# Mutating a nanobody against a DUF1330 domain-containing protein

The target is a DUF1330 domain-containing protein from Pseudomonadota.

Target sequence: MPAYVIGEVKILKPDELGAYGRMVAEAVARYGGRYLARGAEPFVFEGGPAHNVLLIEFPDGETARKWYASPEYQAAKKLREGKTNLRLCVIEP

Starting nanobody, numbered sequentially rather than by an antibody scheme: QLQLVESGGGLVQAGGSMRLSCAASRNFGSSYVGWHRQAPGKQRELVAKISRRSTYYADSVKGRFTISRDNTKNTVYLQMNSLKVEDTAVYYCAAASNVFDWDYWGQGTQVTVSS

Predicted complex (target, then binder):
Amino acid sequence: MPAYVIGEVKILKPDELGAYGRMVAEAVARYGGRYLARGAEPFVFEGGPAHNVLLIEFPDGETARKWYASPEYQAAKKLREGKTNLRLCVIEP
Amino acid sequence: QLQLVESGGGLVQAGGSMRLSCAASRNFGSSYVGWHRQAPGKQRELVAKISRRSTYYADSVKGRFTISRDNTKNTVYLQMNSLKVEDTAVYYCAAASNVFDWDYWGQGTQVTVSS
Repeated sequence: MPAYVIGEVKILKPDELGAYGRMVAEAVARYGGRYLARGAEPFVFEGGPAHNVLLIEFPDGETARKWYASPEYQAAKKLREGKTNLRLCVIEP
Repeated sequence: QLQLVESGGGLVQAGGSMRLSCAASRNFGSSYVGWHRQAPGKQRELVAKISRRSTYYADSVKGRFTISRDNTKNTVYLQMNSLKVEDTAVYYCAAASNVFDWDYWGQGTQVTVSS
């Protein structure tokens, strides 16, 4: 059953995230994930201002958790330190 | 794929104005479009960015440069006012479907500001 990683990202330093973007995409692909959204701007119905939306489909929740814990993703995560505010979670509908 | 062609560059005196155009081969849709510049010996830097809902400007150009978009012509503009010698660079248009990096680049147009 697919799992979905959901992110809300506020971009603090827009000119400094290219290396992060490339490295995280490689990590997602390595673990069989695919992006459904890579920083989409939501059209807000309720709840005030929103940030950019990330949506990643993985084969299952175990794989999504392995991706997050992976050396590849953790290396990418260091590249965004201080450059984004990110809320990141996974759901298994 | 999406092709981007810049125009409008050239020579201008300091204090002058110039408008750059970035024409796209297709509708930009929800893409981010940005103007970047690269001065000799320096890294390419983002100058201005526009999406459907927002704009961004580098501190060095705020109040002097304005990015705008004409969806009927599939064109993004950079209006540059109060130009300075340090604005001299090759200016590149870029577009992306993601918020982190750029997918498509134009060939660049030279802007030279003389004192």

All structures and outcomes here are computed predictions, and none has been confirmed by experiment.

## 1. V to D at position 99 and D to H at position 101

According to the structural model, V to D at position 99 together with D to H at position 101 greatly decreases binding to the target. Both sit in the binder's CDR3 loop. In the parent, V99 rests against target I11 and G39 and shares a main-chain hydrogen bond with target R38, while D101 touches target G18 and forms a salt bridge with target R22.

The mutant cannot be placed reliably on the target. It puts a charge at a hydrophobic contact and also removes an ion pair, so either mutation could be responsible. The starting design remains the parent.

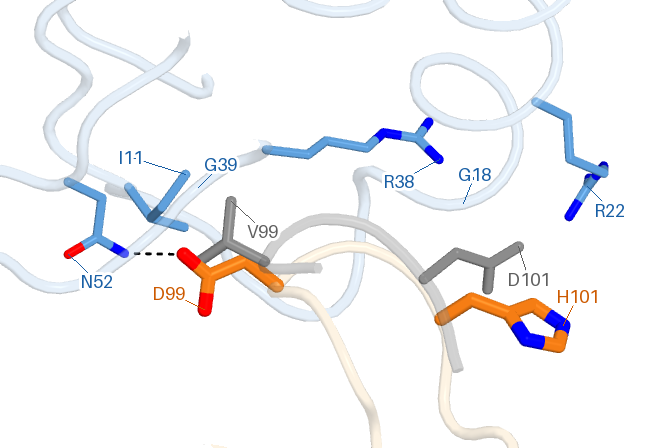
V to D at position 99 and D to H at position 101, with old side chains in gray, new ones in orange, and target residues including I11, G18, R22 and R38 in blue. Only one of the repeated predictions is pictured each time, with dashes for its possible hydrogen bonds; the discussion ignores those that don't recur across predictions.

## 2. N to D at position 98

N to D at position 98 in the binder is expected to lower affinity for the target. The parent's N98, in CDR3, lies against target R38, so an aspartate looks like a natural partner. Yet the model finds no dependable binding arrangement for the mutant, leaving no new contacts to explain the loss. N98 stays.

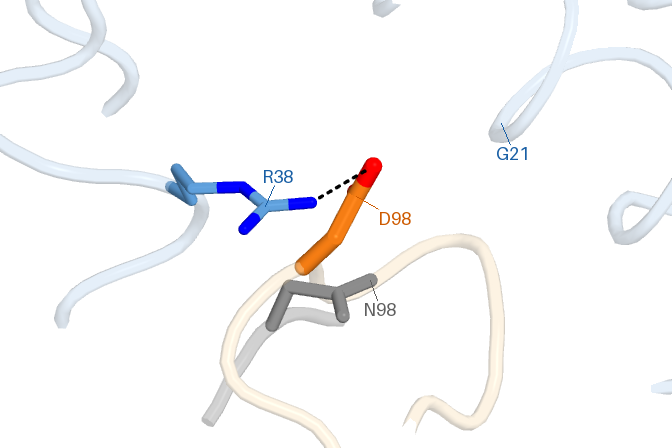
N to D at position 98, with target G21 and R38.

## 3. D to N at position 101

Judged against the parent, the predicted effect of D to N at position 101 on binding is about neutral. The amide gives up the salt bridge to target R22, but it hydrogen-bonds to the backbone of target G18 and leans on target G21 in the same helix. These contacts plausibly make up for the lost charge pair. With no clear gain, the parent keeps D101.

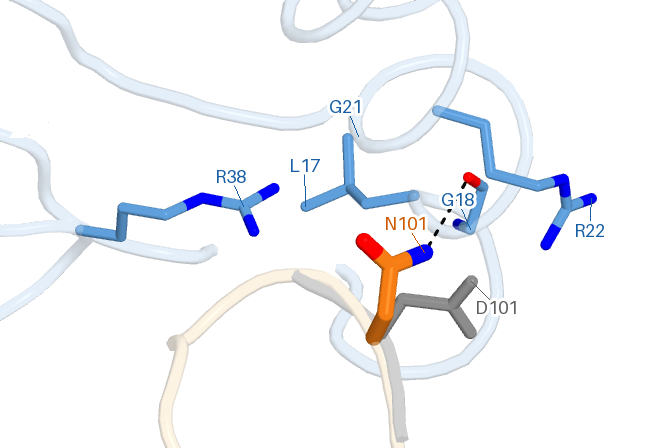
D to N at position 101, with target L17, G18, G21, R22 and R38.

## 4. V to L at position 99

The short version for V to L at position 99: much worse predicted binding. Leucine is still hydrophobic, but it is longer than valine and branches farther from the backbone. The model cannot settle on a complex, which suggests that the spot beside target I11 and G39 selects for shape as well as greasiness. Valine is retained.

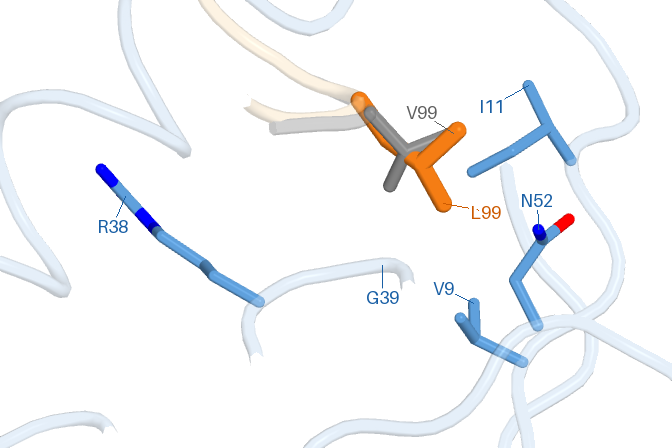
V to L at position 99, with target V9, I11, R38, G39 and N52.

## 5. V to Y at position 99 and D to E at position 101

The model predicts that V to Y at position 99 combined with D to E at position 101 decreases binding. Tyrosine brings a large ring to where valine meets target I11 and G39. Glutamate keeps the charge that pairs with target R22 but carries it one carbon farther out. The mutant's placement is uncertain and the two effects cannot be separated, although the leucine result casts suspicion on position 99. Neither mutation is kept.

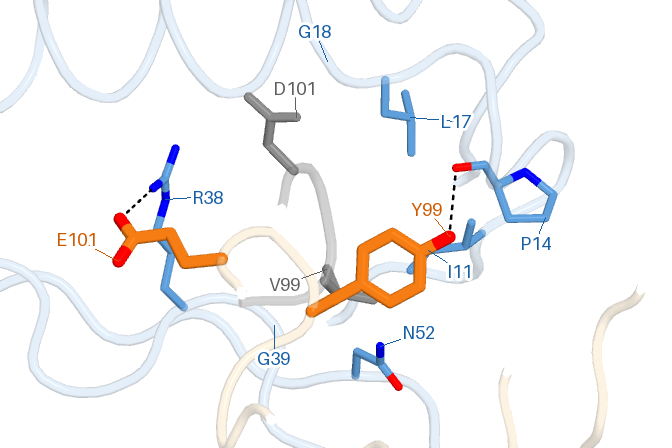
V to Y at position 99 and D to E at position 101, with target residues including I11, G18, R38 and G39.

## 6. S to H at position 51

S to H at position 51 is expected to lower affinity sharply. In the parent, this CDR2 serine hydrogen-bonds to E41 in a target loop. Histidine can also bond to a carboxylate, but its ring needs much more room. Crowding is a reasonable guess, though the mutant yields no trustworthy complex in which to check it. The parent is unchanged.

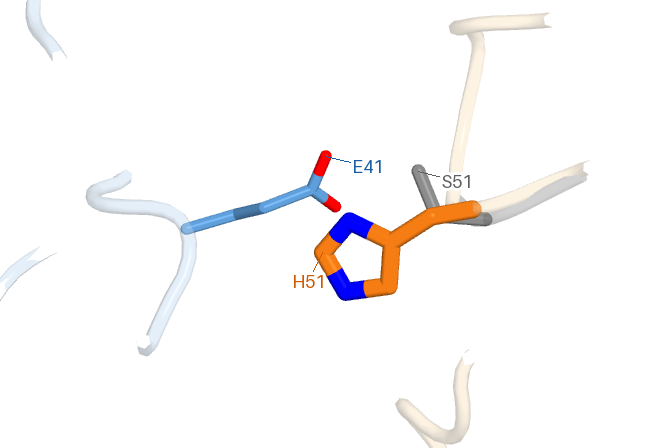
S to H at position 51, with the mutant laid onto the parent's pose beside target E41.

## 7. F to V at position 100

Relative to the parent, the computed effect of F to V at position 100 is a large reduction in binding. The binder's F100 reaches from CDR3 into a mostly hydrophobic pocket, formed by L17, Y20 and G21 of a target helix and I11 and L54 of the target's strands. Valine is probably too short to span that space, and the model no longer docks the binder with any certainty. F100 stays.

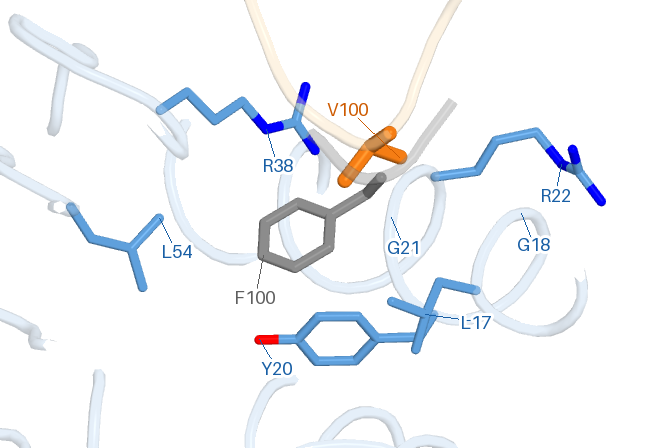
F to V at position 100, with target residues including L17, Y20, G21 and L54.

## 8. F to L at position 100

For F to L at position 100, the prediction in brief is much worse binding. Leucine comes closer to phenylalanine in size, yet it too leaves the complex poorly defined. Taken with the valine result, this suggests that the pocket between target Y20, I11 and L54 needs the reach and flat face of an aromatic ring. The mutation is dropped.

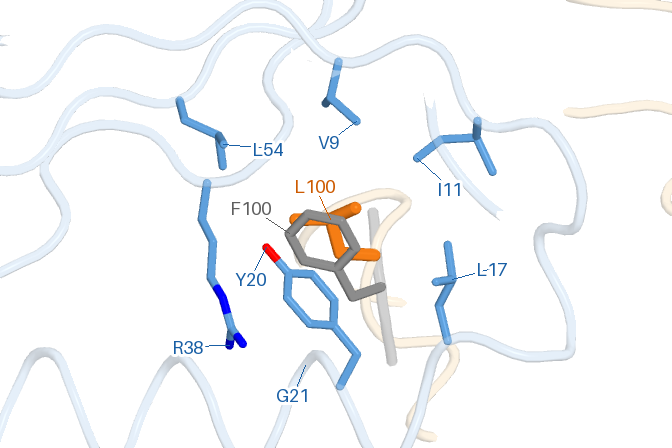
F to L at position 100, with target residues including V9, I11, L17, Y20 and L54.

## 9. S to N at position 30 and Y to F at position 32

According to the model, S to N at position 30 together with Y to F at position 32 increases binding. Both are in CDR1, where residue 30 makes no persistent target contact before or after. The parent's Y32 hydrogen-bonds to target N52 and the backbone of target G39. F32 lacks the hydroxyl and instead lies against target E41.

Hydrogen bonds do not always repay the cost of stripping water from a polar group, and that may apply here. Still, N30 could act through the shape of the loop, so neither mutation can take the credit alone. The double mutant becomes the parent.

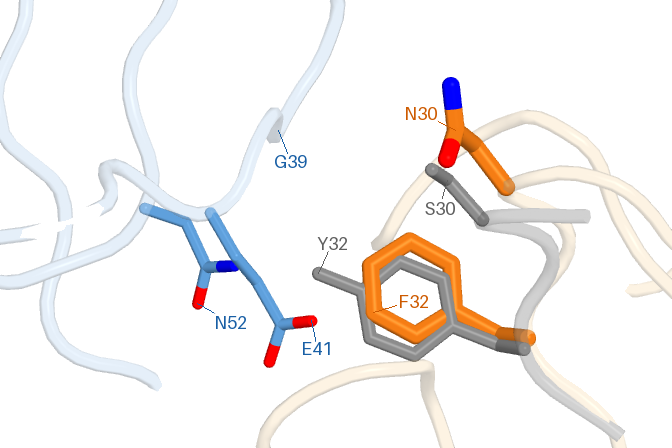
S to N at position 30 and Y to F at position 32, with target G39, E41 and N52.

## 10. S to N at position 51

S to N at position 51 in the binder is expected to cost a great deal of affinity. The serine's hydrogen bond to target E41 disappears, and asparagine only grazes target E41 and N52. The binder's F32 also loses its contact with E41. As with histidine, a larger side chain seems to spoil the fit around this glutamate, so the mutation is not kept.

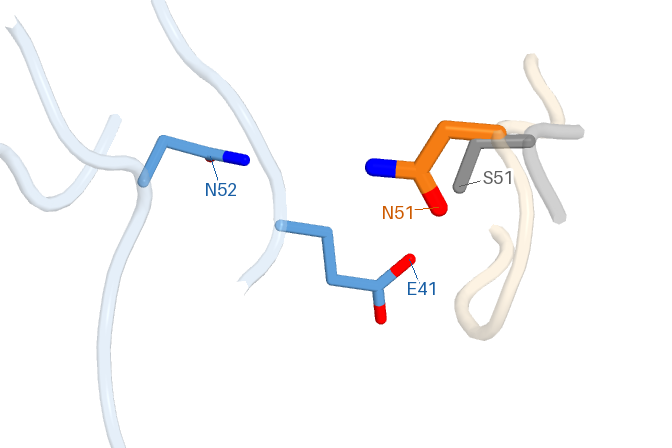
S to N at position 51, with target E41 and N52.

## 11. S to D at position 97

Judged against the parent, the predicted effect of S to D at position 97 on binding is an improvement. This CDR3 residue only brushes target R38, whether as serine or aspartate. The differences appear farther along the loop, where F100 gains a main-chain hydrogen bond with target G18 and D101 settles against target R22.

Aspartate may favor a loop shape that meets the helix more closely, and its charge may suit a surface bearing arginines. D97 is carried forward.

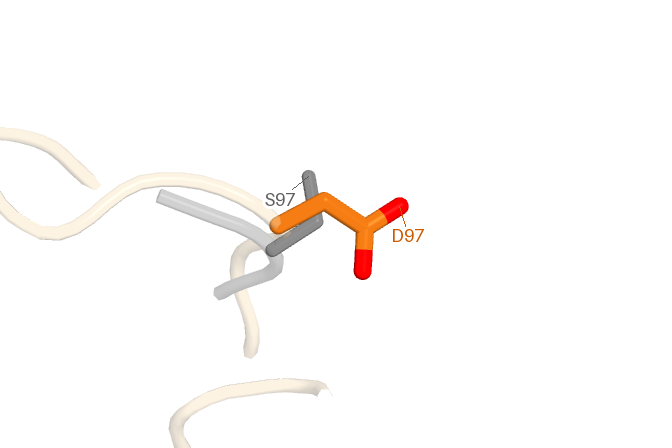
S to D at position 97, with no target residue close enough to be drawn.

## 12. D to S at position 101

The short version for D to S at position 101: much weaker binding is expected. Serine still touches target G18 but loses both the salt bridge and the close contact with target R22. The main-chain bond from binder F100 to target G18 goes too, as does the packing of framework residue L46 against target D15.

Asparagine is tolerated here in the starting design, so charge alone may not be the explanation. Serine may be too short to make compensating contacts, or this parent may depend more on the aspartate. D101 stays.

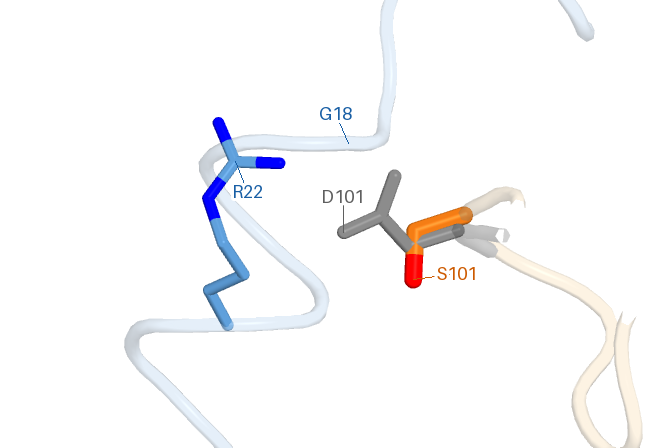
D to S at position 101, with target G18 and R22.

## 13. N to T at position 98

In the structural model, N to T at position 98 greatly decreases binding. Threonine stays against target R38 and adds a hydrogen bond to its backbone, while binder V99 picks up target N52. Elsewhere, however, the binder's L46, Y56 and D101 lose their packing against target D15, P14 and R22, respectively. The branched side chain may shift the binder toward one side of the site at the expense of the other. The parent keeps N98.

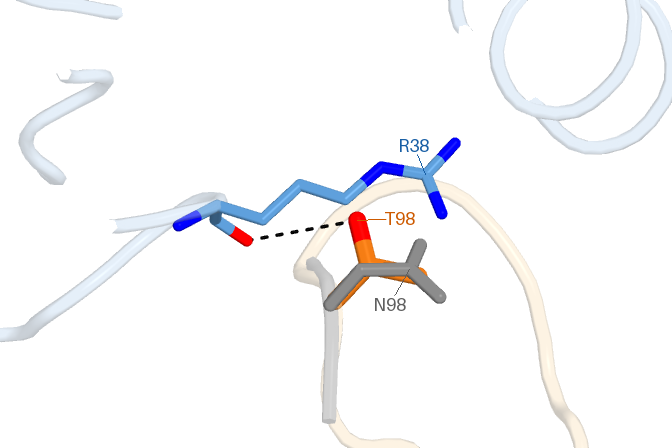
N to T at position 98, with target R38.

## 14. N to D at position 98, alongside D97

N to D at position 98, now in a parent carrying N30, F32 and D97, is expected to lower affinity sharply. The aspartate keeps the contact with target R38 and forms a salt bridge to it, and binder V99 gains a contact with target N52. These contacts do not explain the loss. Repulsion from the neighboring D97 could contribute, but the same mutation also scores worse without it, so the loop may simply prefer a neutral amide here. The mutation is again set aside.

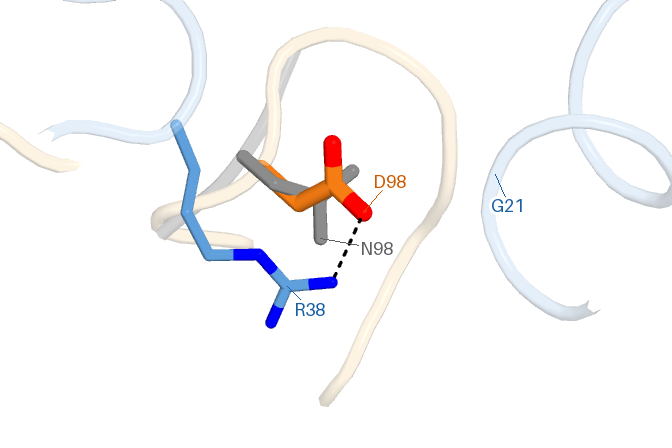
N to D at position 98, shown with target G21 and R38.

## 15. V to F at position 99

Compared with the parent, V to F at position 99 brings a large reduction in predicted binding. Valine fits against target I11 and G39 while its backbone pairs with target R38, whereas the phenylalanine mutant has no well-defined position on the target. Main-chain pairing requires a close approach, which a bulky ring would plausibly prevent. V99 remains.

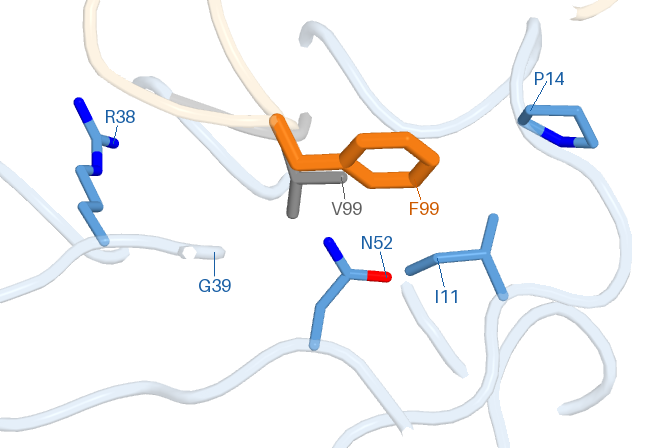
V to F at position 99, with target I11, P14, R38, G39 and N52.

## 16. S to G at position 51

In short, S to G at position 51 is predicted to give better binding. Glycine gives up the serine's hydrogen bond and hardly reaches target E41, and binder R53 stops resting against that glutamate. In exchange, the backbones of binder R52 and S54 both gain hydrogen bonds to E41.

Removing the side chain probably gives CDR2 the room or flexibility to cup the glutamate with its main chain. That reading also fits the poor results for the larger histidine and asparagine. G51 joins the parent.

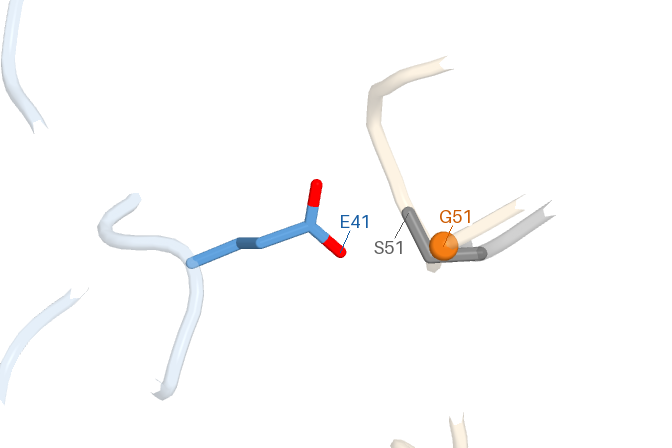
S to G at position 51, with target E41.

## 17. V to W at position 99

According to the model, V to W at position 99 greatly decreases binding. The largest side chain replaces a compact one against target I11 and G39, and no reliable complex emerges. As with leucine and phenylalanine, lack of space is the simplest inference. The parent keeps its valine.

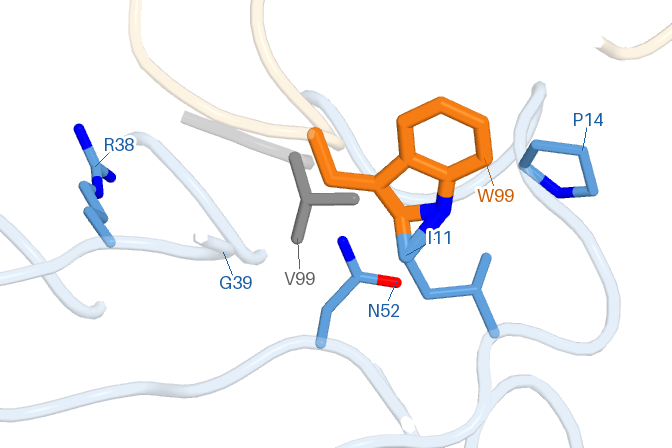
V to W at position 99, with target I11, P14, R38, G39 and N52.

## 18. D to I at position 97

D to I at position 97 in the binder is expected to lower affinity. Like aspartate, isoleucine makes only glancing contact with target R38, but framework residue L46 loses its contact with target P14. Since aspartate outperforms both serine and isoleucine with so little direct contact, its advantage probably comes from loop conformation or longer-range electrostatics. D97 stays.

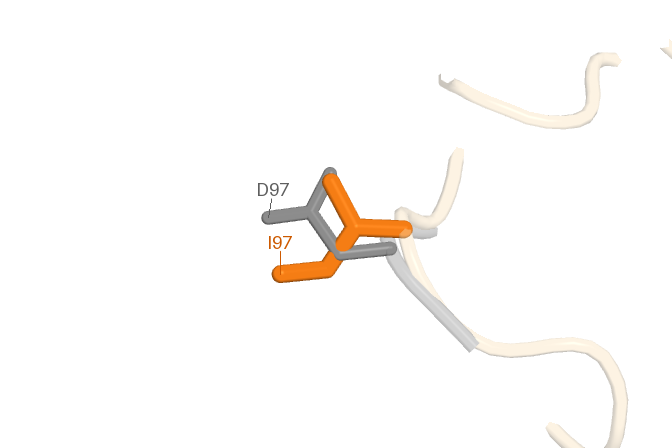
D to I at position 97, with no target residue near enough to be shown.

## The final design and what the target favors

The best design is mutant 16, which carries S to N at position 30, Y to F at position 32, S to G at position 51 and S to D at position 97. It is predicted to bind far better than the starting nanobody, and its interface is modelled with confidence.

Final sequence: QLQLVESGGGLVQAGGSMRLSCAASRNFGNSFVGWHRQAPGKQRELVAKIGRRSTYYADSVKGRFTISRDNTKNTVYLQMNSLKVEDTAVYYCAAADNVFDWDYWGQGTQVTVSS

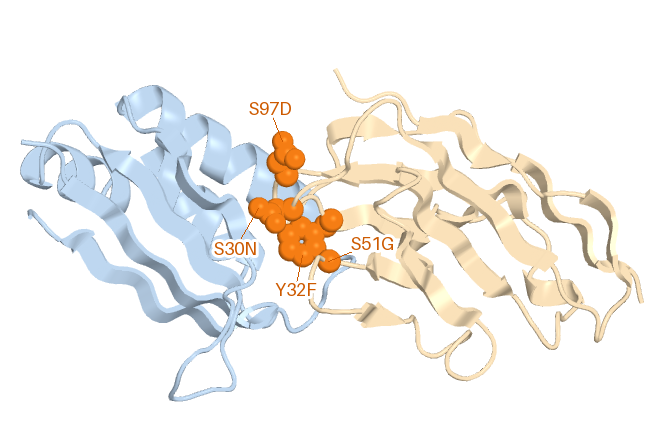
The whole final complex, with the target in pale blue, the binder in pale orange, and side chains that differ from the start as orange spheres.

The predictions favor a closely fitted hydrophobic center in CDR3. Binder F100 fills the pocket lined by target V9, I11, L17, Y20, G21 and L54, and its backbone bonds to target G18. Beside it, V99 supplies a compact side chain against target I11 and G39 and pairs its main chain with target R38. Smaller aliphatic residues at position 100 and larger residues at position 99 are disfavored.

Around that center, the model prefers particular polar residues. Position 98 does best as asparagine against target R38, with aspartate and threonine both worse despite their added bonds. Position 101 suits aspartate facing target R22; asparagine is about equivalent in the starting design, while serine is far worse in a later one. Aspartate is also preferred at position 97, apparently for indirect reasons.

At target E41, the predictions favor glycine at binder position 51, with the backbones of R52, R53 and S54 bonding to the glutamate, and they penalize histidine or asparagine there. Binder F32 also lies against E41, although its benefit is seen only together with N30. Binder L46 and Y56 cover the target loop at P14 and D15, and binder R53 meets target F43, but substitutions at those positions are untested. The main things to avoid are bulk at positions 51 and 99, loss of the ring at position 100, and judging a mutation by a single new bond without checking the rest of the interface.